The target was a bacteriophage CI repressor N-terminal domain-containing protein from unclassified Sulfurovum.

Target sequence: MIEFDDTITRLKQVLAQKTQKEKILDKEVAASLQLSPQYFAVIKRRKKIPYEALAHFSKQHGINLNWLLLAQDPPYLT

Starting nanobody, numbered sequentially along its chain: QVQLVESGGGLVQAGGSLRLSCAASGFTFKVWRMEWYRQAPGKEREGSVAVIDPGHGTRYADSVKGRFTISRDNAKNTVYLQMNSLKPEDTAVYYCNVIAKDENNEVYFYWGQGTQVTVSA

Predicted starting complex, target first:
Amino acid sequence: MIEFDDTITRLKQVLAQKTQKEKILDKEVAASLQLSPQYFAVIKRRKKIPYEALAHFSKQHGINLNWLLLAQDPPYLT
Amino acid sequence: QVQLVESGGGLVQAGGSLRLSCAASGFTFKVWRMEWYRQAPGKEREGSVAVIDPGHGTRYADSVKGRFTISRDNAKNTVYLQMNSLKPEDTAVYYCNVIAKDENNEVYFYWGQGTQVTVSA
Repeated sequence: MIEFDDTITRLKQVLAQKTQKEKILDKEVAASLQLSPQYFAVIKRRKKIPYEALAHFSKQHGINLNWLLLAQDPPYLT
Repeated sequence: QVQLVESGGGLVQAGGSLRLSCAASGFTFKVWRMEWYRQAPGKEREGSVAVIDPGHGTRYADSVKGRFTISRDNAKNTVYLQMNSLKPEDTAVYYCNVIAKDENNEVYFYWGQGTQVTVSA
């Protein structure tokens, strides 16, 4: 099952690794997905997975979308 | 201040074993996930080779399944990676990664500096 909270945690993991930050704010997640903070707050409350935004994020950062959504390794495409 | 210190790496011949440790200190948060990942010289980071995940148990990359075992000792705040039947292709720097959540479910990310594992033919 694709879980919103787990997916966002893995996305935050990518951002934390790239920025060397121990915590990633929701506004930073929204920015990375090219979403407004207000829209991100709505989808977070509703647990609505923003599939298209995640696909663009994964392409931009060389991420395996299946890892992001489902924890299926590897996290990075070569 | 949270610190992760990896140890137990070294030089070993193919077929040998090593036990890596990742000692965590300074935690006041609940650990949500612990994992080991590796990066070979001149290559991109591989995905997690071993993961302890709440509600999902342990997971392993296909390349190490049956040879590596991840475990944790909560009393010592330590994660272990037992590596058996080592192969030259297991040569890499191994990193411990911890994801923690506070009482408000805010997530925090910690990683160590890595420990070198070299497997000779």

All structures and all effects of sequence changes described here were inferred from computer predictions, and none was measured.

The first design carried V51N, in the binder's CDR2, where the valine had made no consistent contact with the target. The variant was predicted to bind far worse than the starting design, which remained the incumbent. It could not be docked reliably. Contacts did not explain the loss, although the valine may have supported the loop through hydrophobic packing within the nanobody.

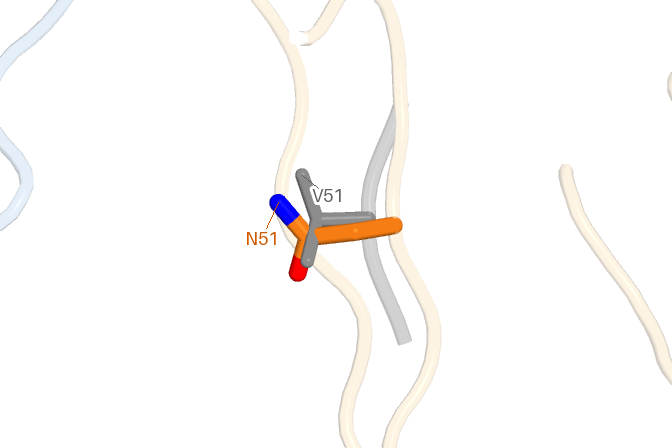
V51N laid onto the earlier design's pose, with the old side chain gray, the new one orange and no target residue (blue in the close-ups) near enough to draw. Each close-up shows one of several predicted models, with close polar atoms joined by dashes; a bond that most other predictions lack is treated as absent in the text.

The next substitution was F109W, in CDR3. The phenylalanine had rested against target residues K12, Q13, A16 and E22, with a backbone-to-backbone hydrogen bond to E22. With tryptophan present, the binder's hold was predicted to loosen greatly. No dependable arrangement of the complex emerged, suggesting that the larger ring did not suit the space among these residues.

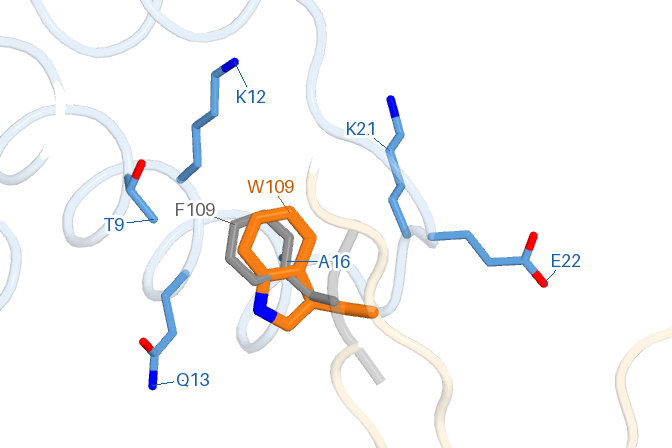
F109W beside target residues T9, K12, Q13, A16, K21 and E22.

S48A+F109L replaced the same phenylalanine along with a framework serine that had no lasting contact with the target. Predicted affinity came out far behind the incumbent's, and the binding mode was uncertain. Leucine retains hydrophobicity but lacks a flat aromatic face, a plausible cause, though this design could not separate the two substitutions.

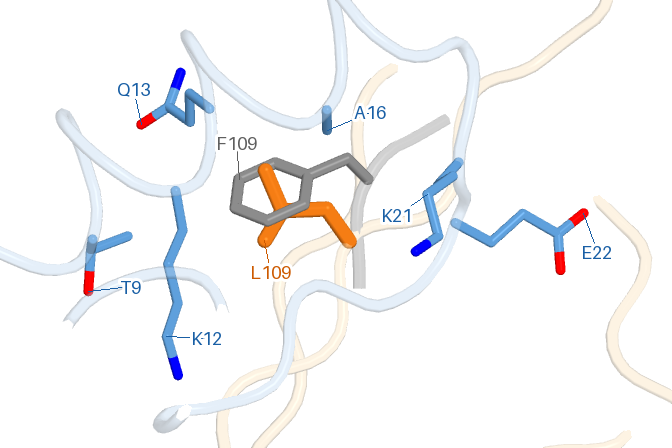
F109L, from S48A+F109L, with target residues T9, K12, Q13, A16, K21 and E22.

G47I added a side chain at a framework position that had only grazed target P75. The prediction was approximate parity, and the substitution was not retained. The isoleucine lay against target Q17, P75 and Y76. Elsewhere, binder E106 formed a salt bridge with target K23, while binder Y108 lost its hydrogen bond to that lysine. The added contact apparently brought no net benefit.

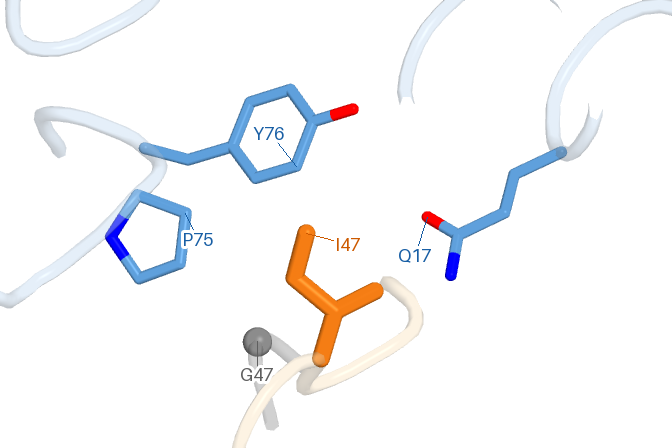
G47I near target Q17, P75 and Y76, with the old binder laid onto the new pose.

F109L+Y110L exchanged two neighboring CDR3 aromatics, the phenylalanine on the target's K12, Q13, A16 and E22 and a tyrosine that leaned on E22. The result was a looser predicted binder than the incumbent. Its position on the target was unresolved, so neither leucine could be assigned contacts or individual blame.

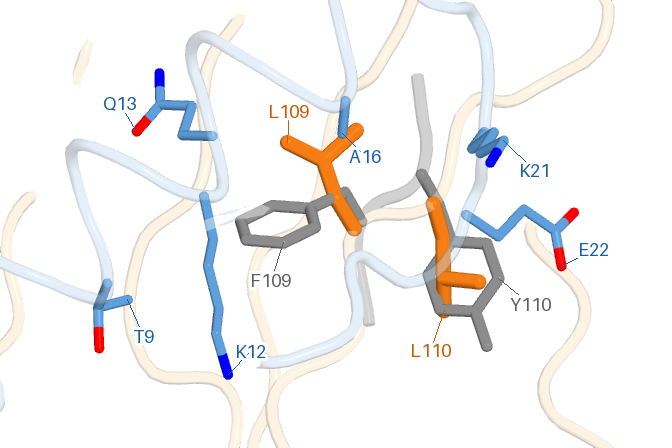
F109L+Y110L with target residues T9, K12, Q13, A16, K21 and E22.

F109L+Y110W altered the same pair flanking target E22, this time enlarging the second ring. This variant was predicted to bind much more weakly. Again the model found no trustworthy placement, and a bigger aromatic at 110 evidently could not stand in for the one removed from 109.

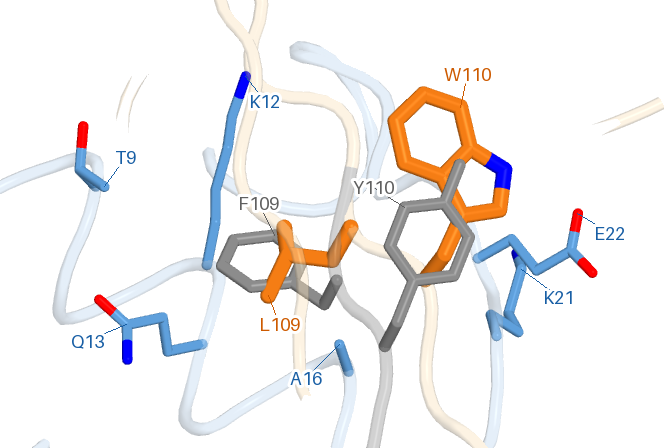
F109L+Y110W with target residues T9, K12, Q13, A16, K21 and E22.

S48N+Y110K changed the framework serine that lacked steady contacts and the tyrosine beside target E22. With both in place, the predicted grip slackened. Binder N48 brushed target P75 and Y76, and K110 lay against target E22 and formed a salt bridge with it. Binder R59 and W111 also gained contact with target D73 and E22, respectively. These additions did not explain the decline, and either substitution could have been responsible. An exposed salt bridge often yields little, because both charges must give up some of their water.

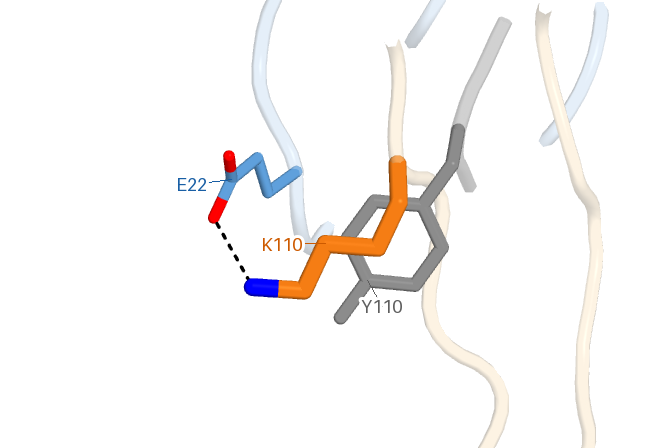
Y110K, from S48N+Y110K, beside target E22.

N97Y+V107Q changed two CDR3 residues, an asparagine that just reached target Q13 and a valine seated against target T9 and K12. In predicted affinity the design came out ahead, and it became the incumbent. Y97 spread across target Q13 and Q17, while Q107 kept the valine's contacts and added hydrogen bonds to T9 and K12. Binder E106 gained a salt bridge to target K23, whereas binder Y108 lost its hydrogen bond to K23 and W111 its packing against target Q20. Broader coverage of the target's helix may have helped, but the credit could not yet be divided.

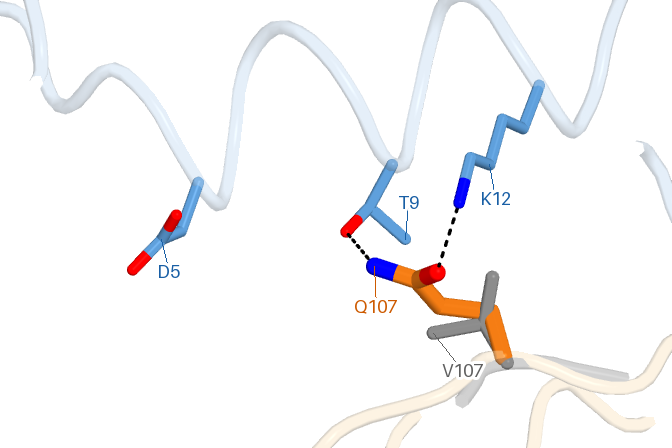
V107Q, from N97Y+V107Q, with target residues D5, T9 and K12.

F109L was then made alone in the new incumbent, where the ring still met target K12, Q13, A16 and E22. A large loss of affinity was predicted, with no well-defined complex. Leucine at 109 was thus damaging by itself, and probably accounted for much of the decline in the earlier pairs containing it.

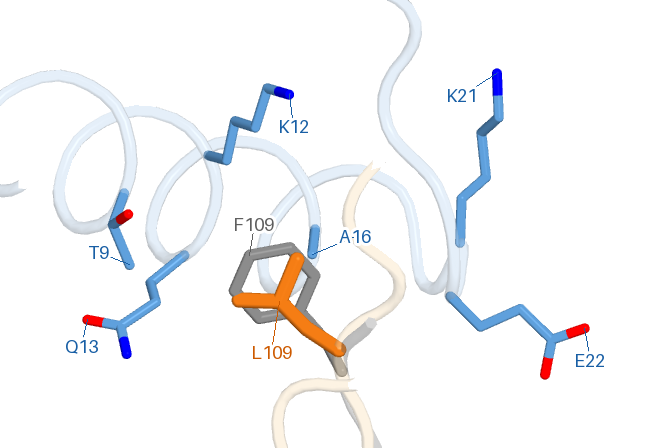
F109L as a single substitution, with target residues T9, K12, Q13, A16, K21 and E22.

Y110I replaced the tyrosine lying against target E22 with a smaller, branched residue. It gave a tighter predicted binder and was carried forward. The isoleucine itself made only glancing contact with E22. Binder H56 gained contact with target A71 and binder I99 with target T9, while binder Q107 lost its hydrogen bond to target K12. The benefit was probably indirect: a β-branched residue favors an extended backbone, which might have steadied the neighboring F109.

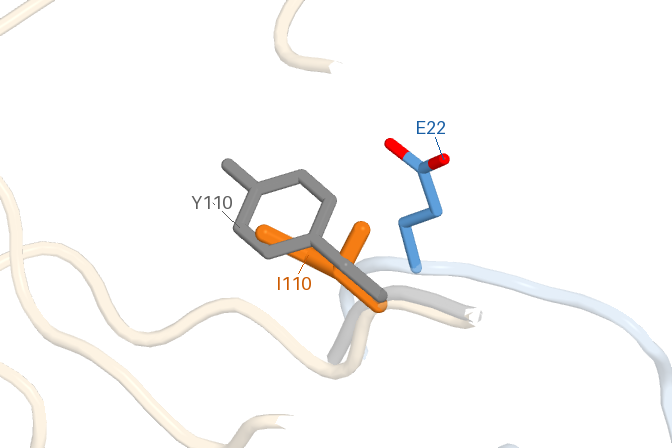
Y110I beside target E22.

In Y108L+F109I, the tyrosine being replaced had only skimmed target E22 and K23, while the phenylalanine now touched target T9 as well as its usual partners. Given these substitutions, the binder's hold was expected to weaken sharply. No reliable docking was obtained. The result fitted a need for phenylalanine at 109, although a contribution from Y108L could not be excluded.

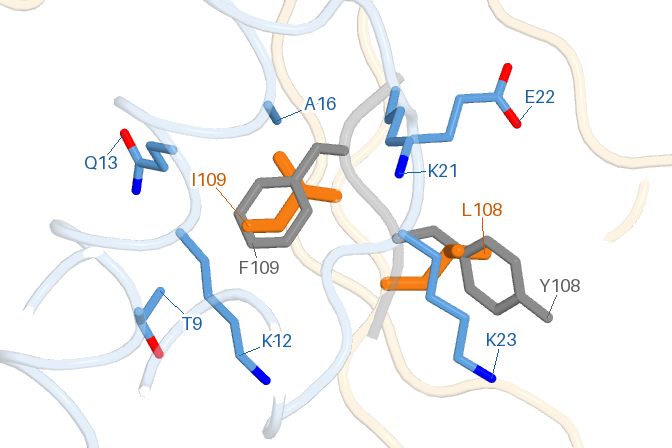
Y108L+F109I with target residues T9, K12, Q13, A16, K21, E22 and K23.

Y97H put a smaller ring in place of the tyrosine spanning target Q13 and Q17. Its predicted affinity fell behind the incumbent's. The histidine touched Q13 and hydrogen-bonded to it, but no longer covered Q17. The binder also lost hydrogen bonds from R33 to target Q13 and from Y37 to target Q17, along with the contact between its H56 and target A71. Tyrosine's reach across both glutamines appeared to matter more than a direct hydrogen bond.

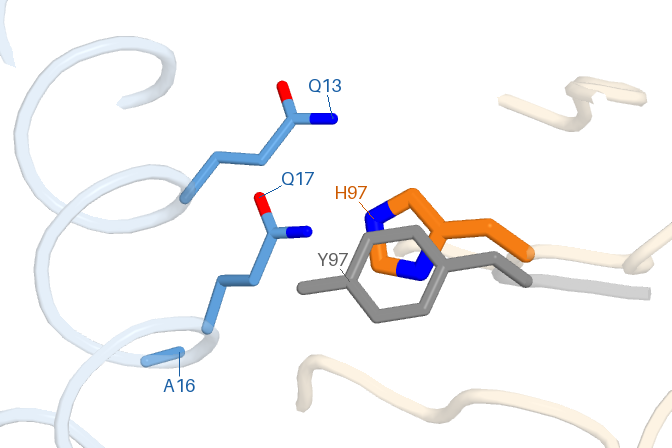
Y97H with target residues Q13, A16 and Q17.

Y97Q substituted a flexible amide for that same ring over target Q13 and Q17. The computed result was a large loss of affinity. The glutamine hydrogen-bonded to Q13 without the tyrosine's packing, and the binder shifted on the target. Binder W111 gained contact with target A16, but binder W32 left target T9, and binder R33 lost both its hydrogen bond to Q13 and its proximity to the like-charged target R10. A broad ring at 97 probably helped to fix the binder's orientation.

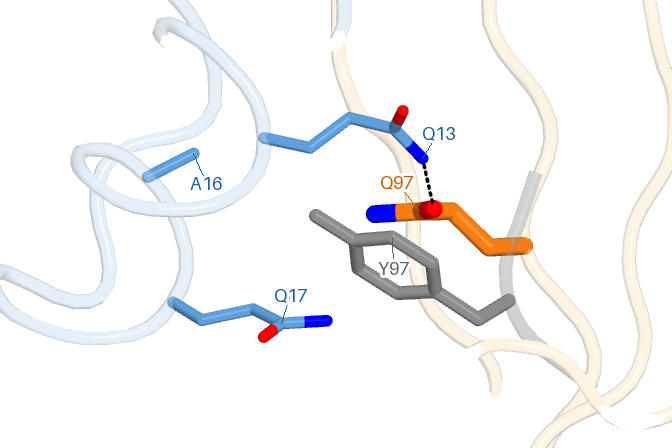
Y97Q with target residues Q13, A16 and Q17.

F109L was evaluated again, now beside I110, removing the ring from target T9, K12, Q13, A16 and E22. The resulting binder was predicted to be far looser than the incumbent, and its placement was indeterminate. The change at 110 had apparently not relaxed the dependence on phenylalanine.

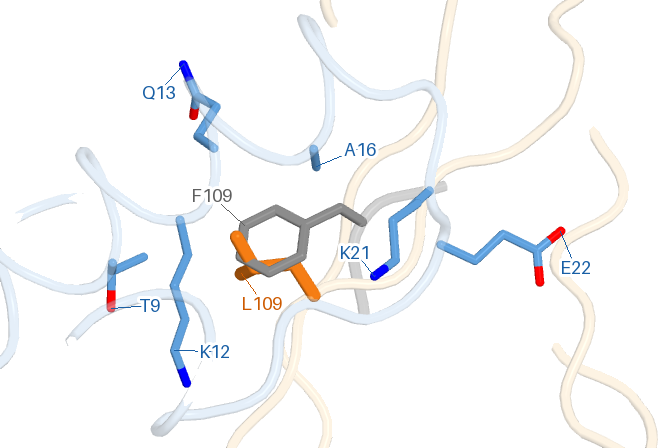
F109L in the I110 background, with target residues T9, K12, Q13, A16, K21 and E22.

Q107P replaced a glutamine that lay against target T9 and hydrogen-bonded to it. The variant was predicted to bind better and became the incumbent. Proline nestled against target T9 and K12. Binder K101 now touched and hydrogen-bonded to T9, and binder E106 formed a salt bridge with K12, while the contacts of binder H56 with target A71 and binder I99 with T9 disappeared. Proline restricts the backbone, so it may have held CDR3 in a shape that let nearby residues supply the polar interactions.

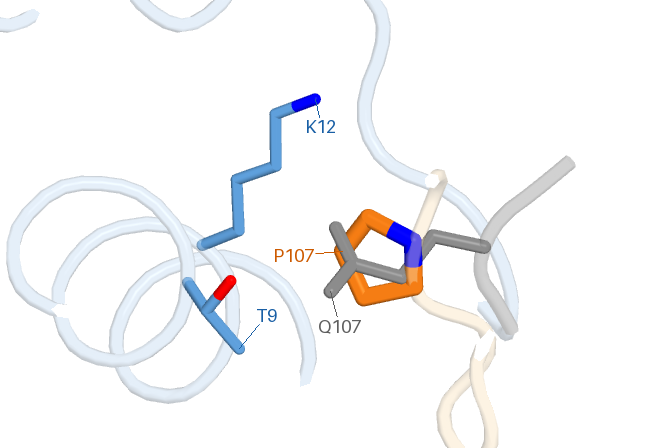
Q107P with target residues T9 and K12.

F109H placed a smaller, polar ring where phenylalanine met target K12, Q13, A16 and E22. With histidine there, the modelled hold loosened greatly, and the incumbent stood. The histidine nevertheless kept the same partners and the backbone hydrogen bond to E22, though binder R33 lost its hydrogen bond to target Q13. The contacts scarcely explained so large a loss. The site, formed by an alanine and the carbon stretches of longer side chains, probably favored a nonpolar ring of phenylalanine's size.

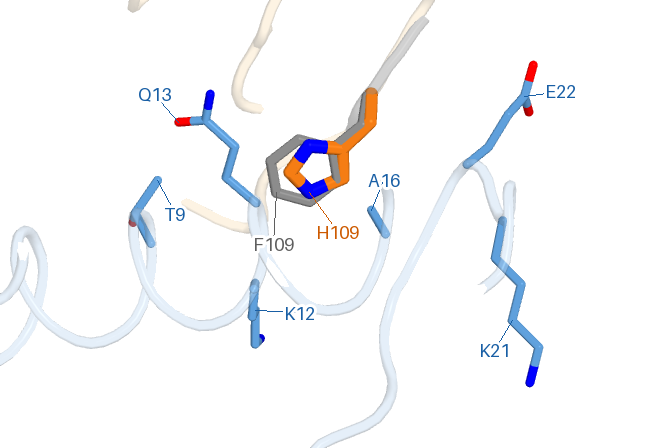
F109H with target residues T9, K12, Q13, A16, K21 and E22.

The best design overall carried N97Y+V107P+Y110I relative to the start. It was predicted to bind far better than the starting nanobody, through a confidently modelled interface.

Final sequence: QVQLVESGGGLVQAGGSLRLSCAASGFTFKVWRMEWYRQAPGKEREGSVAVIDPGHGTRYADSVKGRFTISRDNAKNTVYLQMNSLKPEDTAVYYCYVIAKDENNEPYFIWGQGTQVTVSA

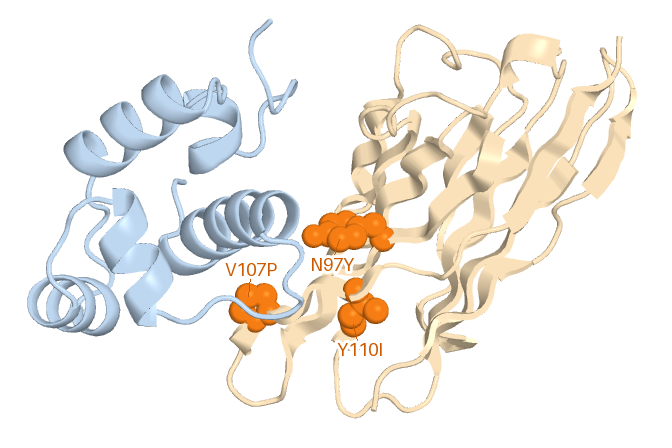
The final complex, with the target pale blue, the binder pale orange and side chains that differ from the start shown as orange spheres.

The predictions favored a binder that covered the target's helical face at T9, K12, Q13, A16 and Q17 and reached the loop at E22 and K23. At binder position 109 they favored phenylalanine, with its backbone bonded to target E22. Position 97 was best served by tyrosine spanning target Q13 and Q17, position 107 by a compact, rigid proline against target T9 and K12, and position 110 by isoleucine, despite its minimal contact.

Around this core, binder W32 lay against target D6 and T9, I99 against Q13, and Y108 against K23. Hydrogen bonds ran from binder R33 and E35 to target Q13, from Y37 to Q17, and from K101 to T9. Binder E106 paired with target K12 and K44, and binder R59 with target D73. Of these supporting binder residues only Y108 was varied, and never alone, so their individual worth remained unknown.

The predictions argued against larger, aliphatic or polar replacements for binder F109, smaller polar residues at 97, and asparagine at 51. Above all, they favored side chains that fitted the target's helix closely, and an added hydrogen bond, salt bridge or peripheral contact was no assurance of a gain.